# Reshaping a minibinder's interface with an A/B barrel domain

The target is the stress responsive A/B barrel domain from Bauldia.

Target sequence: MHTHTVFFWLKDDVDESGSEAFWKGLDLLTREPHVRDRRIGKPAATSRDVVDSTYACAIVLRFDDLSDHDAYQVSDEHQAFLDACLGMISRVQVYDVAETD

Starting binder sequence: QSARERALRAEARRAAMAVMKTDRFMAAYKSLIASDDRTARGSMEGIEGYSATYTLVKDDSYPGDVVNARVIVERDGRVHTLDFVVASI

The two are predicted to dock like this:
């Protein structure tokens, strides 16, 4: 199993309608057929020195393997997300996790 | 634009998308973003009957290892240039 985790920060000029469009973009993106399991959310209401709550949105996606993740990255759904939403993003942070045993 | 010209452009765009789905294209993208290089180039044959060349250029105006891809496909003396934004996010 391969877990692809992405945290998104949005540009300061993104208003409520832009935020709604971004959430719709994430919903459509994460329904891509190679995605085995999806979680989408925002920062939880927790506060500790090691907690970064500065992002706007997060996705956690599971794939059967790296091949399926690569197929997702070049899919029509992924390209449509970039076309519609990339311009709203100010920062992205990705963690790719190879599941052990 | 005639219906034939629109159909040929649509075919060319599908071929360019198919280029970006190849292991060779993906390897070029991954190698570029992992390096200090600003550009990468490549070519391939036999993509839905097209020959193709592509140029990848890093675009620092976006977060997340963004690359602009220019894909040029040729078949039967007809050339189409297709531009895409590519990111692994």
């Amino acid at each position: 199993m391969h877990t692809h985790t992405v945290f998104f920060w949005l540009k300061d000029d993104v208003d409520e309608s832009g935020s709604e469009a971004f959430w719709k973009g994430l919903d459509l993106l994460t329904r891509e057929p190679h995605v085995r399991d999806r979680r989408i959310g925002k920062p939880a209401a927790t506060s500790r020195d090691v907690v970064d709550s500065t992002y706007a949105c997060a996705i956690v996606l599971r794939f059967d393997d790296l091949s399926d993740h690569d197929a997702y990255q070049v899919s029509d759904e992924h390209q449509a997300f970039l076309d519609a939403c990339l311009g709203m993003i100010s920062r992205v942070q990705v963690y790719d996790v190879a599941e052990t045993d | 634009q005639s219906a034939r010209e629109r159909a040929l452009r649509a075919e060319a765009r599908r071929a360019a998308m198919a280029v970006m789905k190849t292991d060779r294209f993906m390897a070029a993208y991954k190698s570029l973003i992992a390096s200090d290089d600003r550009t990468a180039r490549g070519s391939m044959e036999g993509i839905e009957g097209y020959s193709a060349t592509y140029t990848l250029v890093k675009d620092d105006s976006y977060p997340g290892d963004v690359v602009n891809a220019r894909v040029i496909v040729e078949r039967d003396g007809r050339v189409h240039t297709l531009d895409f934004v590519v990111a692994s996010i």

All structures and binding changes described here are computed predictions, not measurements.

## The binder's C-terminal residue

When I89F is introduced into the starting binder, predicted binding improves. The isoleucine rests against target L82 and V92. The phenylalanine keeps those partners and also reaches the target's V6, F8, F81, L86 and I89, while its backbone hydrogen bonding shifts from target Q73 and H78 to Y72. The larger ring probably fills this hydrophobic pocket more completely. This variant becomes the best design so far.

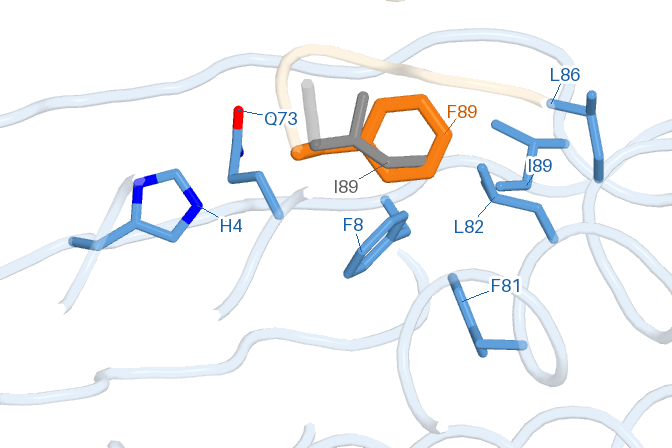
I89F is shown with the old side chain in gray, the new one in orange and target residues, including F8, F81 and L82, in blue. Here and below, any dashes link polar atoms that lie close in one sampled model; the discussion ignores those that don't recur across predictions.

For the F89L variant, predicted affinity declines. Leucine touches target L82 and V92 but gives up the rest of the pocket, much like the original isoleucine. Hydrophobicity alone seems insufficient without the ring's size and shape, so F89 stays.

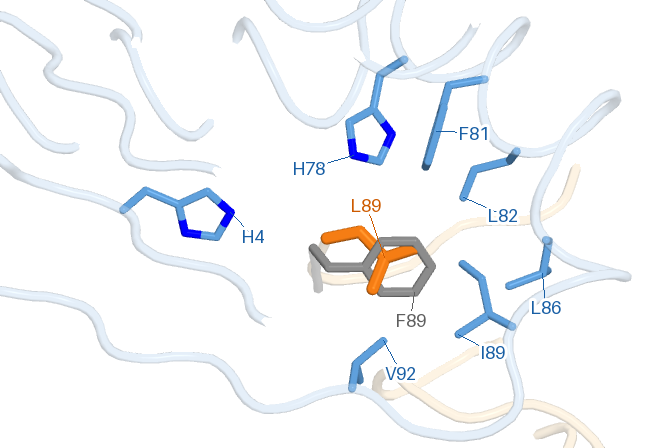
F89L is shown among target residues including F81, L82 and V92.

## The helices, strand 4 and the loops

With R13Q+M26K+V86W+F89K, the binder is predicted to hold the target far less tightly. Beforehand, binder R13 forms a salt bridge with target D76, M26 lies against target D70, and V86 grazes target L82. The variant cannot be placed reliably, so its contacts are unknown. A charged lysine in the pocket that F89 fills is a plausible cause, though the mutations cannot be separated. None is kept.

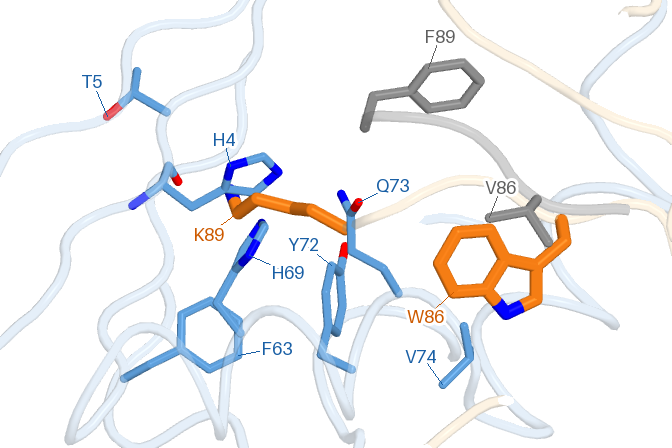
F89K and V86W are overlaid on the earlier design's pose, with target residues including H4, Y72 and Q73.

With M17Q+M20E+M26F+A87E in place, predicted binding falls sharply. The binder's methionines lie along target S75 and D76, V74, and D70 respectively, and its A87 sits against target L82. No dependable arrangement of the complex emerges after the change. The glutamates may be poorly suited to a surface that is both hydrophobic and acidic. The set is dropped.

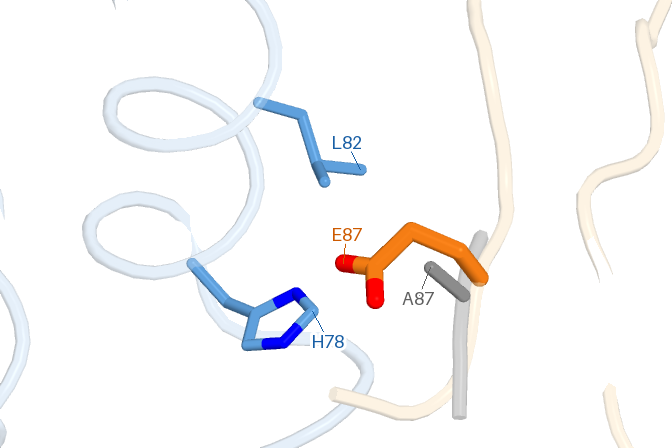
A87E is shown beside target H78 and L82.

The predicted affinity of M17Q+F84R+A87M+S88R is severely compromised. Besides altering binder positions 17 and 87 again, it replaces F84, which leans on target Q79, and S88, whose backbone hydrogen-bonds to target Q73. The binding geometry is again too uncertain to explain the loss. The best design so far still carries only I89F.

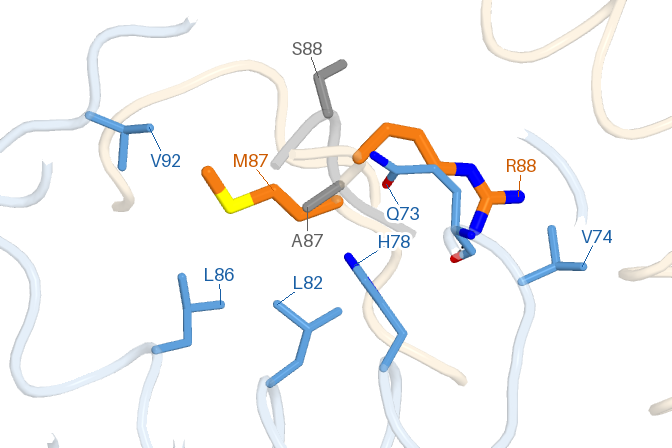
A87M and S88R are shown with target residues including Q73, H78 and L82.

If K21R+G64E+V85I+F89L is engineered into this binder, the target is expected to find it a far looser partner. Binder position 21 still meets target V74, position 64 still only brushes target V92, and I85 adds a contact with target L86. However, L89 covers less of the pocket, and binder P63 slips from target S90 and R91 toward L86. F89L is unfavorable alone, and the larger loss here suggests that the other mutations add a cost. All are discarded.

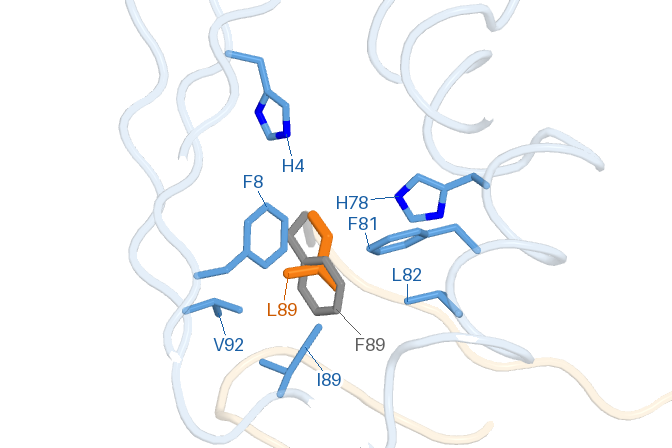
F89L is shown in this combination with target residues including F8, L82 and V92.

When M17R+M26L+K30R+Y62H is introduced into the best design so far, predicted binding improves greatly. Where binder M17 simply rests on target S75 and D76, R17 forms a salt bridge with D76 and hydrogen-bonds to the backbone of V74 and S75. Binder L26 keeps the contact with target D70 and adds V74. Binder R30 preserves the lysine's salt bridge to target D70 and adds a hydrogen bond to Q73. Binder H62 touches target L86, as the tyrosine does.

Nearby, binder K21 takes over from R13 in pairing with target D76. Arginine can supply charge and several hydrogen bonds at once, which probably suits this acidic stretch, but no single mutation can claim the gain. All four are carried forward.

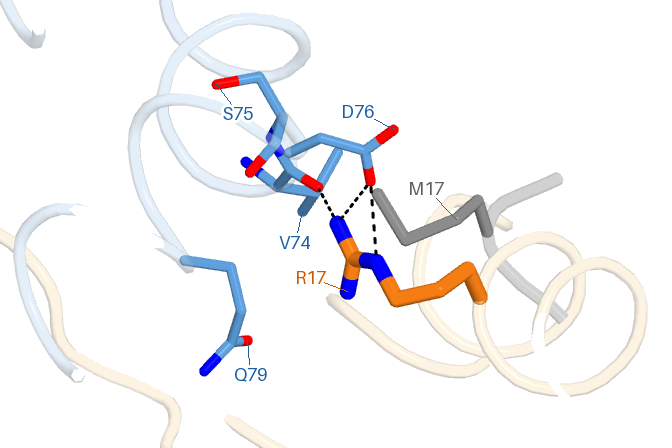
M17R is shown beside target V74, S75, D76 and Q79.

## Along helices 1 and 2

For the S2E variant, predicted affinity holds about steady. Neither serine nor glutamate makes a lasting target contact from the start of binder helix 1, so the added charge probably has little to act on. The mutation is not kept.

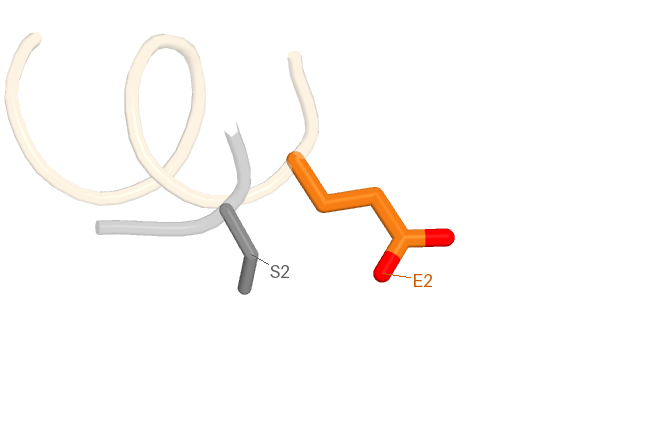
S2E is shown with no target residue close enough to be drawn.

With R17H, the modelled binder appears to bind far less tightly. Histidine hydrogen-bonds to target D76 but loses arginine's salt bridge and its bonds to the backbone of target V74 and S75. Binder K21 also loses its salt bridge to D76. Histidine is shorter and mostly uncharged at neutral pH, which suggests that this site needs reach and positive charge. R17 stays.

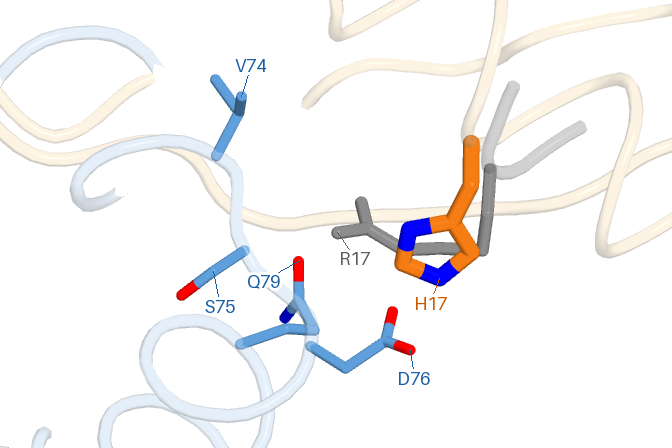
R17H is shown with target V74, S75, D76 and Q79.

With Y29N in place, computed binding falls steeply. Binder Y29 only skims target Q73, and asparagine makes no stable contact, so direct interactions explain little. Elsewhere, binder L26 and R30 lose hold of target D70, and K21 loses its salt bridge to target D76. The large ring may help position helix 2, and it is retained.

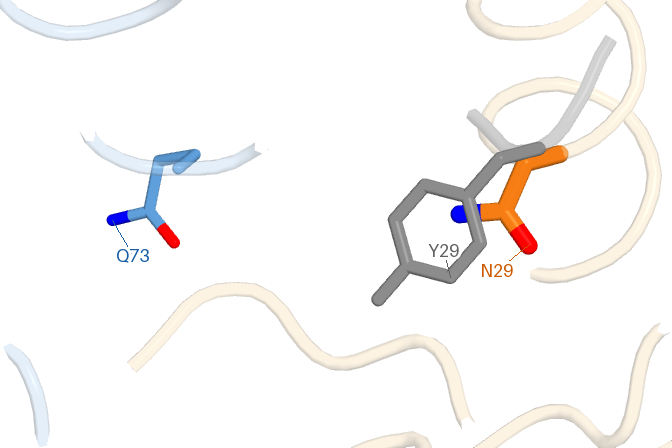
Y29N is shown near target Q73.

Predicted affinity for M20Y+K21R+Y29K+A87G is heavily compromised. Binder Y20 sits more fully on target V74 than methionine does, but R21 loses the lysine's contacts with target V74 and D76. Binder K29 finds no steady partner, and G87 lacks the methyl group that rests on target L82. Binder R17 and R30 also lose hydrogen bonds. Removing the ring at position 29 may again contribute, although this variant does not isolate it. The set is rejected.

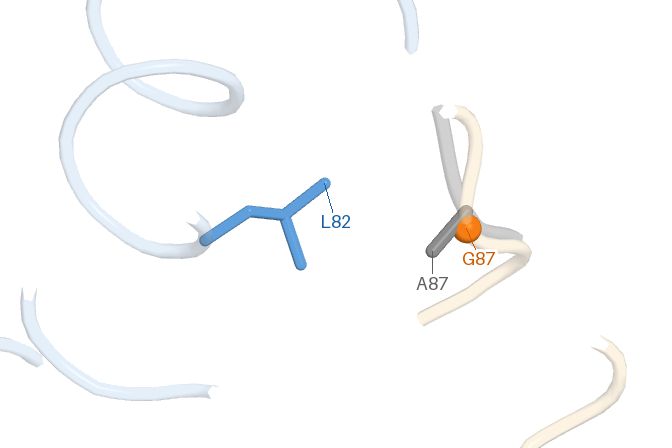
A87G is shown next to target L82.

If L26T is built into the binder, the target is expected to find it a looser partner. Leucine lies against target D70 and V74, whereas threonine hardly reaches V74, and binder R30 loses its hydrogen bond to target Q73. The shorter, more polar side chain probably covers this patch less well, so L26 remains.

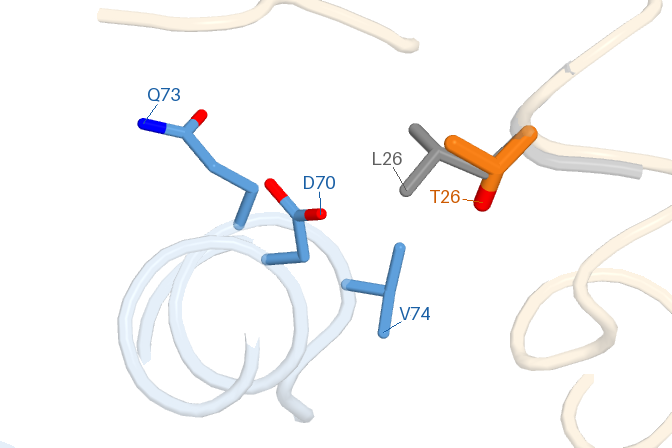
L26T is shown with target D70, Q73 and V74.

## Strand 4 and the surrounding interface

When R17N+V66L+F84M+S88T is introduced, predicted binding declines sharply. The mutations replace the arginine that grips target V74 to D76, along with the binder residues that rest on target L86 (V66) and Q79 (F84) or brush H4 and Q73 (S88). No trustworthy placement is found for the variant. Given the R17H result, losing the arginine is a likely contributor. Nothing is carried forward.

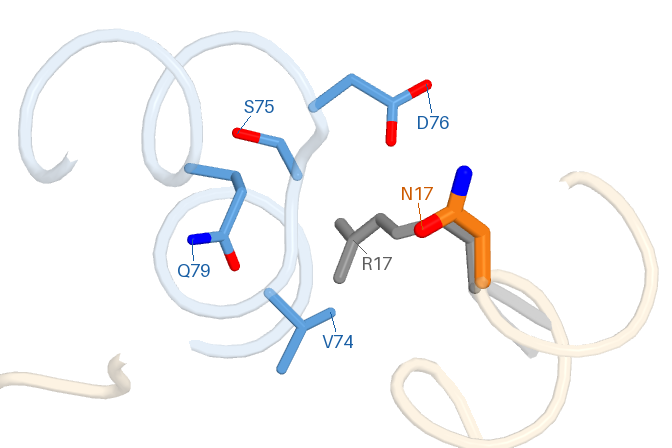
R17N is overlaid on the earlier design's pose, beside target V74, S75, D76 and Q79.

For the V85Y variant, predicted affinity improves. Tyrosine keeps valine's backbone hydrogen bond to target Q79 and adds packing against target L82 and L86, although binder F89 gives up its own contact with L86. The broad ring probably covers these leucines better than valine can. V85Y joins the best design so far.

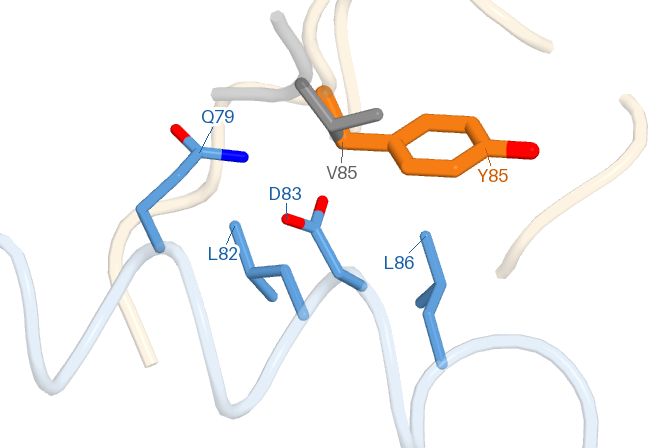
V85Y is shown with target Q79, L82, D83 and L86.

## The helices and the loop around position 62

With Y29F, the binder is predicted to bind about as tightly as before. Both rings make only glancing contact with target Q73. Together with Y29N, this suggests that the ring matters and the hydroxyl is dispensable. With no clear gain, Y29 stays.

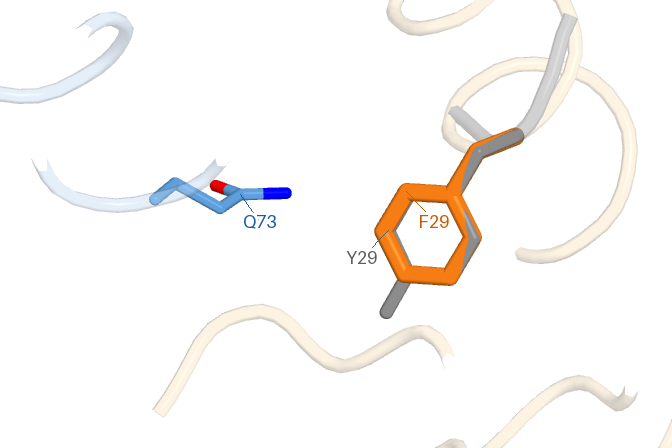
Y29F is shown near target Q73.

With K21Y+R30H+H62V+P63N in place, predicted binding falls a long way. Binder Y21 still meets target V74 but cannot form the salt bridge to D76, and H30 loses the arginine's links to target D70 and Q73. In the loop, V62 touches target I89 as well as L86, while N63 trades proline's packing on target I89, S90 and R91 for a hydrogen bond to the backbone of target V92. The lost charge pairs and packing plausibly outweigh the new contacts, and the set is dropped.

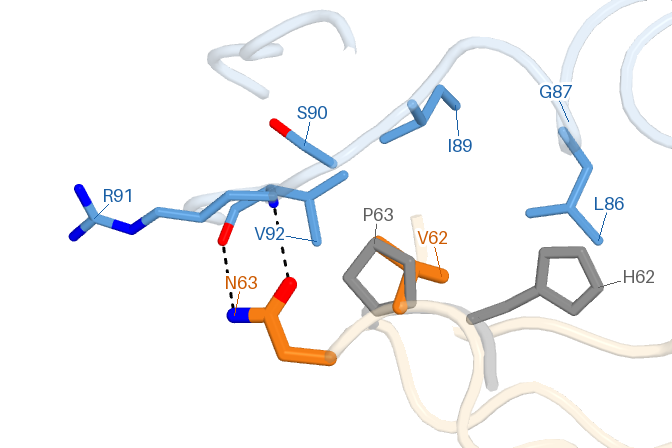
P63N and H62V are shown with target residues including L86, I89, R91 and V92.

## What the target wants from a binder

The best design overall carries M17R+M26L+K30R+Y62H+V85Y+I89F. It is predicted to bind far better than the starting binder, and its interface is modelled with confidence.

Final binder sequence: QSARERALRAEARRAARAVMKTDRFLAAYRSLIASDDRTARGSMEGIEGYSATYTLVKDDSHPGDVVNARVIVERDGRVHTLDFYVASF

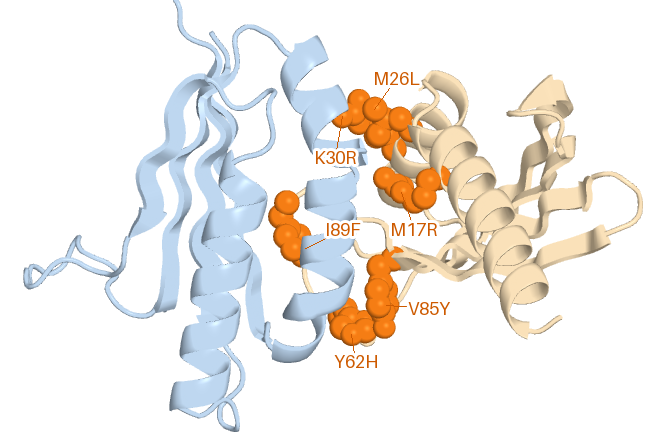
The final complex is shown with the target in pale blue, the binder in pale orange and side chains that differ from the start as orange spheres.

On the target's hydrophobic surface, the predictions favor aromatic side chains: phenylalanine at binder position 89 for the pocket around target V6, F8 and F81, and tyrosine at 85 over target L82 and L86. Binder H62, P63, V66, F84 and A87 provide surrounding packing, though none is tested alone.

On the acidic stretch from target D70 to D76, they favor long, positively charged side chains, most clearly arginine at binder position 17, accompanied by K21 and R30. Leucine suits binder position 26, and an aromatic ring suits 29 despite its slight contact with the target.

The predictions argue against an aliphatic residue at binder position 89, histidine at 17, and small polar residues at 26 or 29. Placing charges against the hydrophobic surface or removing the salt bridges from 21 and 30 also looks unfavorable, although that evidence comes only from combined mutations.